User: How does an antibody grip a site that combines exposed strand backbone, nonpolar helix side chains and scattered charges? The target is phosphinothricin N-acetyltransferase from the Terrabacteria group, possibly just one domain.

Target sequence: MLGYVHAEVYESLYSKAGFNILALAVLPQAQGQGIGKCLLQGLEDEAKRRGYKFIRLNSADHRLGAHAFYEKVGYTCDKVQKRFIRIF

Starting Fv: VH: QVQLVQSGAEMKKPGSSVKVSCKASGGISKFNQIDWVRQAPGQGLEWMGGIIPFINFTKYAEKFQGRLTITADRATNTAYMELSSLRFEDTAIYYCARRSVLIIDNHYDDYWGQGTLVTVSS VL: DIVMTQSPLSLPVTPGEPASISCRSNQSLDLGGGFTLLNWYLQRPGQSPQVLIYFAKNRFPGVPDRFSGSGSGTDFTLKISRVEAEDVGVYYCMQMVNIPLTFGPGTKVDIK

Folding the sequences together gives this model.
């Protein structure tokens, strides 16, 4: 893929539906040209079309470039959380 | 339902150019990538290049750089490829394929045109 | 370029029996979080390719549940639990991790 955004519908008992971003990727050769922002705008437009009020994501603590990108395009880091997993 | 309808077969001479069209009956959305893939007689599938029309973002396989041009016209919901300086080995069926670049809850679209035979001969 | 290989290249089958096709890449196709950019296609005689499995393991809508995909990293498998006559054709894997997008050489499935 030249670039993509991967999301899932996110619902909780406390809030209306929104999107959770699972991945946003652009080919390394095309980074820094605003393509990631355009793809993310596409997801935001779809959220608006559905009447969703938020988009959220988790980003690993060490991914400083991703953190800077999301902050630059208007996202707020409001929490730091631990991830727990059990595999069967 | 999405259908990709391609232009008809072409007979070409070496050194000429060919332009193949690919019209999406459901439209070209901003969440699509249009790829061009060719298949020489009796051979496998070879990716040539692709475009995300909404952002006019285009990339080509290195071997086609300089003689392949991929464009899209959103007003007519049509993507194009143009291959110049044709050689005998460019004889192939040329496919367009439409793929989602926005994937929500693992909903993924991947649809192909019917193919366009291009024959390069003297 | 990411090189894709397939085994076997030719697979004669008896209807009702299982079939298995292997696909291998020379680089990992995993992007983290279990997300793998590997698709399986079937090209029936005289037809365009059609997707069967996307992202290594997801069945495309309308594809029969006798088709399943598995694998991660560099090794992937397409399984057909009970082959039917309509399953004849050439099966291709394709990676979408980097350009050029690359296909395996194909596995031709024919009835014995």
């Amino acid at each position: 893929m030249l670039g993509y955004v991967h999301a899932e519908v996110y619902e909780s008992l406390y809030s209306k539906a929104g999107f959770n971003i699972l991945a946003l990727a652009v080919l390394p050769q095309a980074q820094g040209q605003g393509i990631g922002k355009c793809l993310l705008q596409g997801l935001e437009d779809e959220a608006k079309r559905r009447g969703y009020k938020f988009i959220r994501l988790n980003s690993a603590d060490h991914r400083l470039g991703a953190h800077a990108f999301y902050e630059k395009v208007g996202y707020t880091c409001d929490k730091v959380q631990k991830r727990f997993i059990r595999i069967f | 339902q999405v259908q990709l309808v391609q232009s008809g077969a072409e007979m070409k001479k070496p050194g000429s150019s060919v332009k193949v069209s690919c019209k999406a009956s459901g439209g070209i959305s901003k969440f699509n990538q249009i790829d061009w893939v060719r298949q020489a007689p009796g051979q496998g599938l070879e990716w040539m290049g692709g475009i995300i029309p909404f952002i006019n973002f285009t990339k080509y396989a290195e071997k086609f750089q300089g003689r392949l041009t991929i464009t899209a016209d959103r007003a007519t919901n049509t993507a194009y490829m143009e291959l110049s300086s044709l050689r005998f080995e460019d004889t192939a069926i040329y496919y367009c394929a439409r793929r989602s670049v926005l994937i929500i809850d693992n909903h993924y679209d991947d649809y192909w045109g019917q193919g366009t035979l291009v024959t390069v001969s003297s | 370029d990411i090189v894709m290989t397939q085994s076997p290249l030719s697979l004669p089958v008896t209807p009702g029996e299982p079939a298995s096709i292997s696909c291998r890449s020379n680089q990992s196709l995993d992007l983290g979080g279990g997300f793998t950019l590997l698709n399986w296609y079937l090209q029936r005689p005289g037809q365009s390719p059609q997707v069967l499995i996307y992202f290594a393991k997801n069945r495309f809508p309308g594809v029969p549940d006798r088709f399943s995909g598995s694998g991660s990293g560099t090794d992937f498998t397409l399984k057909i639990s009970r082959v039917e006559a309509e399953d004849v054709g050439v099966y291709y894997c394709m990676q979408m991790v980097n350009i050029p997008l690359t296909f395996g050489p194909g596995t031709k499935v024919d009835i014995k």

Reply: It has to satisfy backbone hydrogen bonds and cover greasy surface without stranding polar groups. All structures here are computed, and the binding verdicts come from those models, not from measurement. Numbering is sequential along each chain; H: and L: mark heavy and light residues, and unprefixed residues are the target's. Each step modifies the template, the best design so far.

User: How do H:I104L, H:D105L and L:F35Y rate together?

Reply: Very harmful, by prediction. In the template, H:I104 rests against F19, L43 and E46, H:D105 hydrogen-bonds to the backbone of A7 and V9, and L:F35 lies on Y4 and H6. The variant cannot be placed reliably, so its contacts are unknown and no single substitution can be blamed.

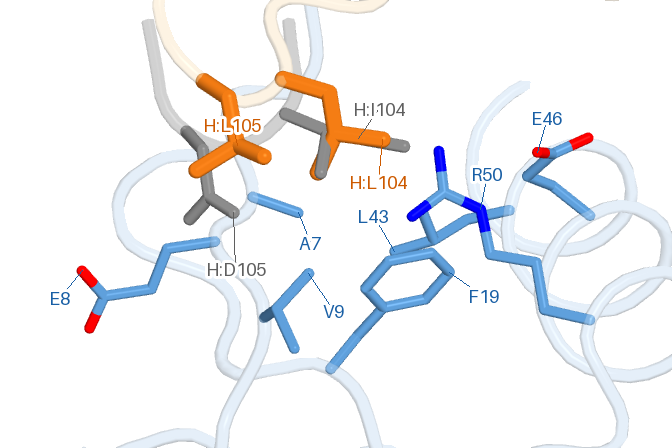
H:I104L and H:D105L near A7, V9, F19 and L43, with old side chains gray, new ones orange and target residues blue. Dashes in these pictures mark polar contacts in a single prediction; some don't hold up in repeat predictions, and the text doesn't count them.

User: Does H:F31I make a better binder?

Reply: Yes, a better one is predicted, and it becomes the template. In CDR-H1, phenylalanine touches only G42, whereas isoleucine also reaches C38. A compact, branched side chain may fit this helix face better. Elsewhere, H:K59 gains a hydrogen bond to the Q29 backbone, while the H:K30 salt bridge with D45 and some Y4 packing disappear.

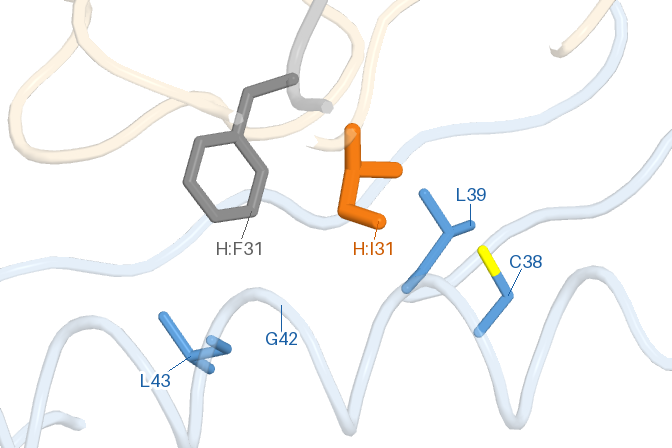
H:F31I beside C38, L39, G42 and L43.

User: Is H:F54Y an improvement over the template?

Reply: No, it is a predicted setback. Either ring at this CDR-H2 position leans on C38, and the H:K30 bridge to D45 returns, so the contacts do not explain the decline.

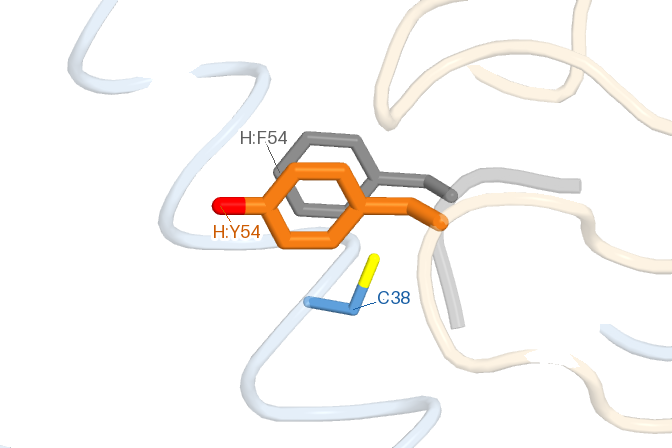
H:F54Y beside C38.

User: How would you rate H:I31T?

Reply: Harmful, the models suggest. Threonine keeps G42 but loses C38, plausibly because it is smaller and more polar than isoleucine. H:N106 also loses its hydrogen bond to H6. H:K30 gains helix contacts, including the D45 bridge, without rescuing the design.

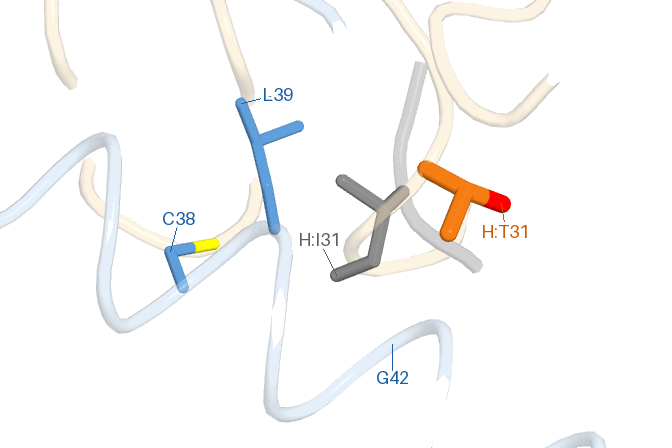
H:I31T beside C38, L39 and G42.

User: Do H:I31M, H:N106Y and L:F55P improve binding?

Reply: No, binding is expected to weaken. Methionine trades C38 for L39 while keeping G42. In CDR-H3, tyrosine replaces the hydrogen bond to H6 with packing, and in CDR-L2, proline gives up phenylalanine's contact with M1. H:D105 also sits near the like-charged E8. Any of these could contribute.

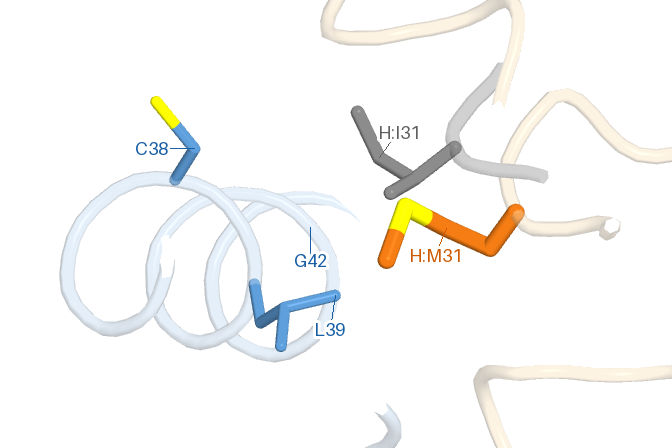
H:I31M beside C38, L39 and G42.

User: Is H:F57S an advance on the template?

Reply: No, the prediction is far worse. This CDR-H2 phenylalanine spans L2, A30, Q33 and I35, whereas serine offers only a hydrogen bond to Q33. That seems a poor exchange for covering a largely nonpolar patch.

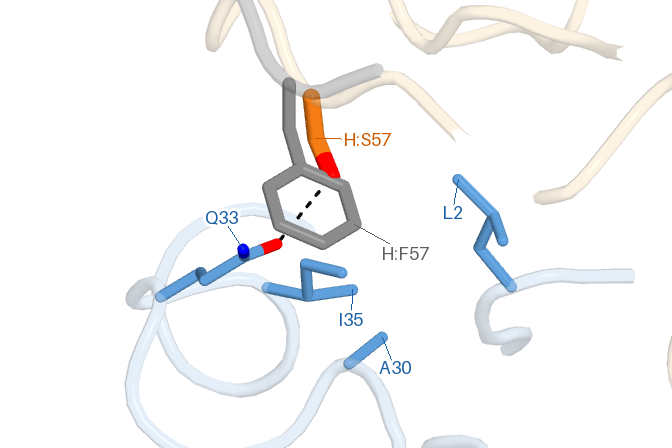
H:F57S among L2, A30, Q33 and I35.

User: What is your rating of H:L102I?

Reply: Neutral, most likely, so the template keeps leucine. Both isomers nestle against V5, G42 and L43, between strand and helix, which suggests this CDR-H3 position tolerates either branching pattern.

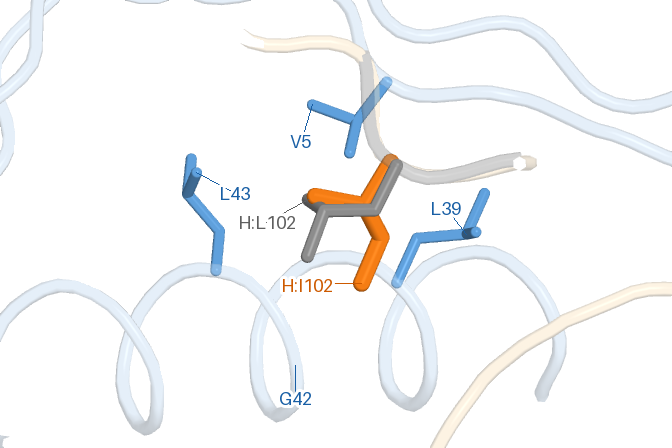
H:L102I beside V5, L39, G42 and L43.

User: Does H:I104E give a stronger binder?

Reply: No, a much weaker one is predicted. Glutamate retains F19, touches A7 and forms a salt bridge with R50, but leaves L43 and E46. Its neighbor H:D105 loses hydrogen bonds to the A7 and V9 backbone. A charge in this partly greasy spot probably unsettles the loop's pairing with the strand.

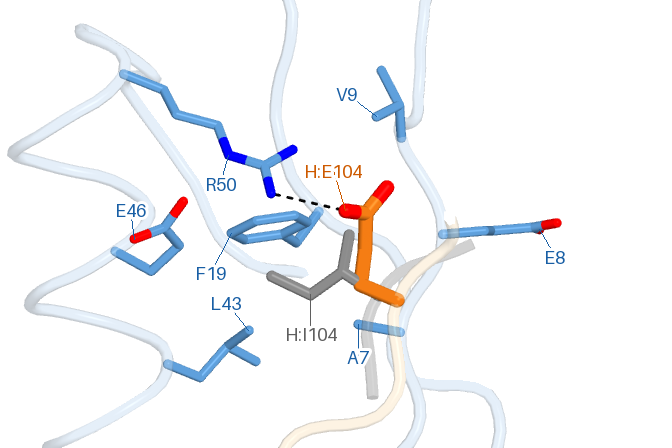
H:I104E near A7, F19, L43, E46 and R50.

User: Does L:N98Y surpass the template?

Reply: No, it falls behind in the prediction. The CDR-L3 asparagine hydrogen-bonds to Q29, while tyrosine finds no lasting contact. L:L37 regains Y4, but that apparently cannot replace the small polar partner.

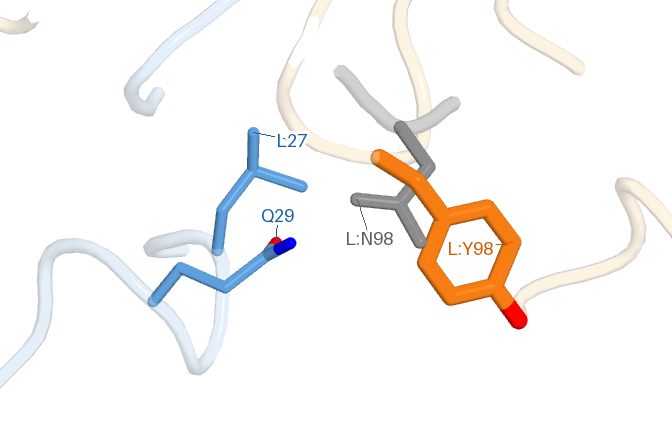
H:sequence unchanged, the light-chain substitution L:N98Y is shown near L27 and Q29.

User: How does H:F57V rate?

Reply: Probably harmful, going by the models. Valine holds Q33 and I35 but loses L2 and A30, although H:K59 picks up A30 and bonds to Q33. The penalty is milder than with serine, suggesting that both nonpolar character and the ring's reach matter.

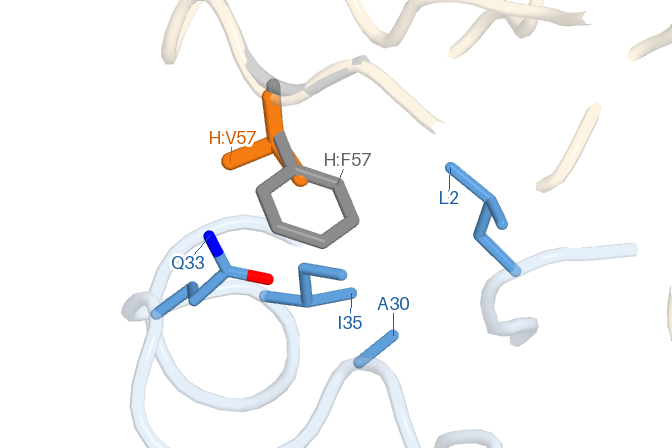
H:F57V among L2, A30, Q33 and I35.

User: Does L:M96F make it bind better?

Reply: No, predicted binding is worse. Both residues pack against M1 from CDR-L3 and share a backbone hydrogen bond with it. A rigid ring might fit less comfortably than flexible methionine, but the contacts reveal no cause.

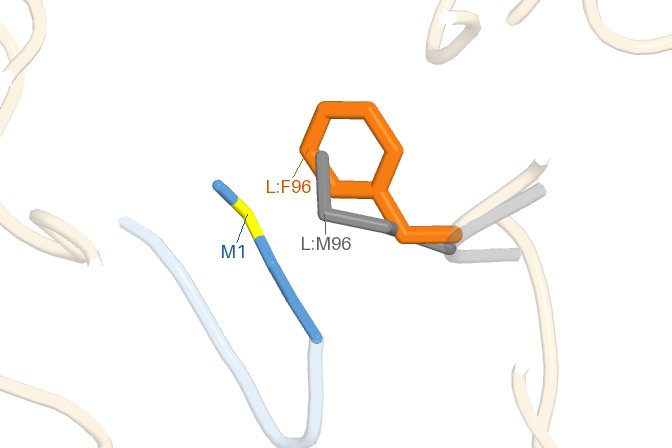
L:M96F beside M1.

User: Are H:K30R, H:N56G and H:V101L an improvement over the template?

Reply: Yes, a predicted improvement, and all three enter the template. Where lysine had no stable contact, arginine lies along C38, Q41 and G42, hydrogen-bonds to Q41 and forms a salt bridge with D45. The longer leucine in CDR-H3 adds M1 and G3 while keeping L39 and the backbone bond to V5. Position H:56 stays out of contact, and H:N106 loses its bond to H6. The added coverage plausibly helps, but the credit cannot be divided.

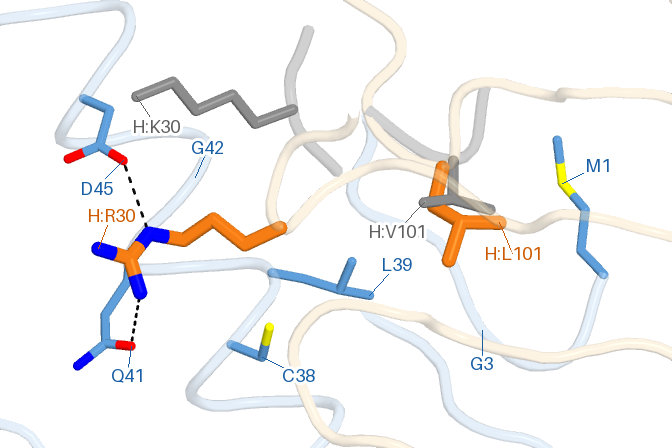
H:V101L and H:K30R with M1, G3, L39, Q41 and D45.

User: How does H:F54Y rate on this template?

Reply: Neutral in the models, and it is not adopted. Tyrosine only grazes C38, where phenylalanine packs, and H:I104 slips off L43. The hydroxyl shows no benefit in either background, and its cost seems to depend on the surroundings.

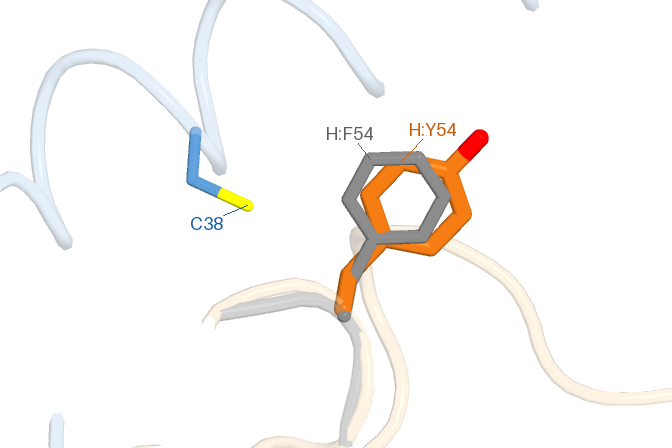
H:F54Y beside C38.

User: Do H:T58A, H:L102I and H:D105H make a better binder?

Reply: No, the computed result is worse. Neither residue at H:58 holds the target, and isoleucine at H:102 adds G42 to V5 and L43. Histidine loses aspartate's packing on E8 and its hydrogen bonds with H6, A7 and V9, while H:I104 loses E46. Since H:L102I alone was neutral earlier, H:D105H is the likeliest cause, though it is not isolated.

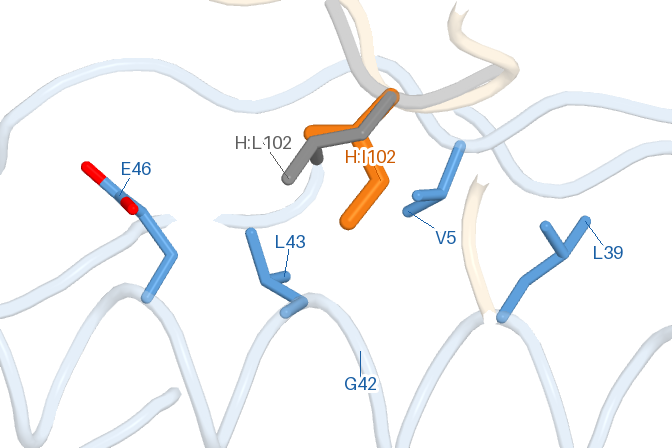
H:L102I near V5, G42, L43 and E46.

User: Are H:L101I, H:I104L and L:L31F a gain over the template?

Reply: No, they bring a large predicted loss. Isoleucine at H:101 keeps V5 and L39 but gives up M1 and G3. Leucine at H:104 keeps F19 and R50 but shifts from L43 and E46 toward A7 and E8. In CDR-L1, phenylalanine retains Y4 and adds A25. Both combinations containing H:I104L fare very poorly, which casts suspicion on it without proof.

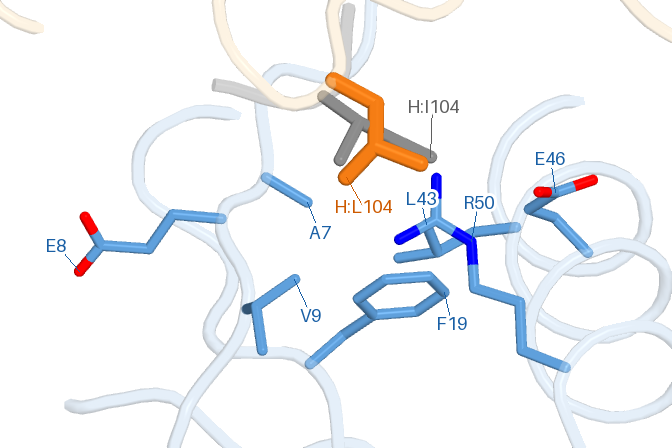
H:I104L near A7, E8, F19, L43, E46 and R50.

User: How would you rate L:L101F?

Reply: Neutral, by prediction, so leucine stays. It merely brushes M1 from CDR-L3, whereas phenylalanine packs against M1 and L27. The extra contact brings no evident gain.

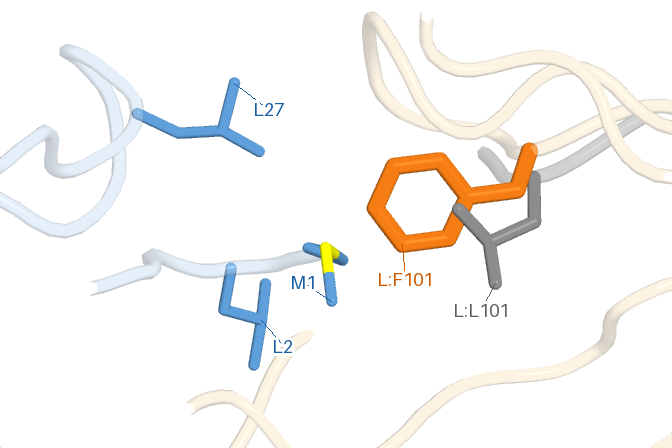
L:L101F near M1, L2 and L27.

User: Which design comes out best?

Reply: The one carrying H:K30R, H:F31I, H:N56G and H:V101L, which is predicted to bind far better than the start, with a confidently modelled interface.

Final Fv: VH: QVQLVQSGAEMKKPGSSVKVSCKASGGISRINQIDWVRQAPGQGLEWMGGIIPFIGFTKYAEKFQGRLTITADRATNTAYMELSSLRFEDTAIYYCARRSLLIIDNHYDDYWGQGTLVTVSS VL: DIVMTQSPLSLPVTPGEPASISCRSNQSLDLGGGFTLLNWYLQRPGQSPQVLIYFAKNRFPGVPDRFSGSGSGTDFTLKISRVEAEDVGVYYCMQMVNIPLTFGPGTKVDIK

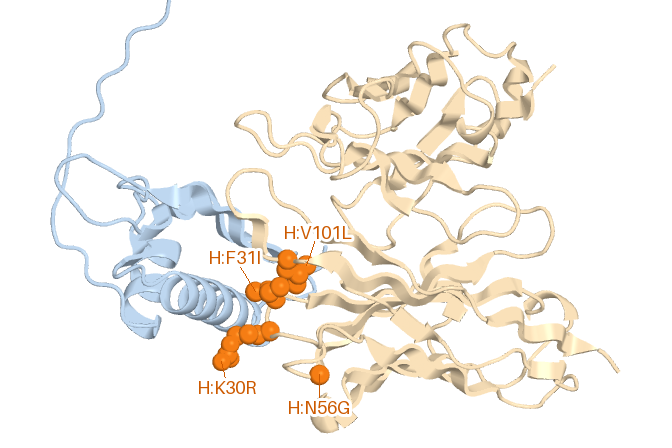
The final complex, with the target pale blue, the binder pale orange and side chains that differ from the start as orange spheres.

User: What does this target want from a binder?

Reply: The predictions favor a CDR-H3 that pairs with the target's strand, through backbone bonds from H:L101 and H:I103 to V5 and A7, with H:D105 extending the hydrogen bonding to V9 despite nearby E8. The loop's aliphatic side chains cover the adjoining surface: leucine at H:101, leucine or isoleucine at H:102, and isoleucine at H:104 against F19 and L43.

They also favor isoleucine at H:31 over G42 and phenylalanine at H:57 across L2, A30 and I35. Arginine at H:30 suits Q41 and D45, though its benefit is seen only in combination. On the light chain, the preferences are methionine at L:96 against M1 and asparagine at L:98 for Q29.

The models argue against shrinking H:57, placing threonine at H:31 or glutamate at H:104, and putting these aromatic replacements at L:96 and L:98. A new salt bridge or added contact is not enough to expect tighter binding, especially when it costs nonpolar packing or strand pairing.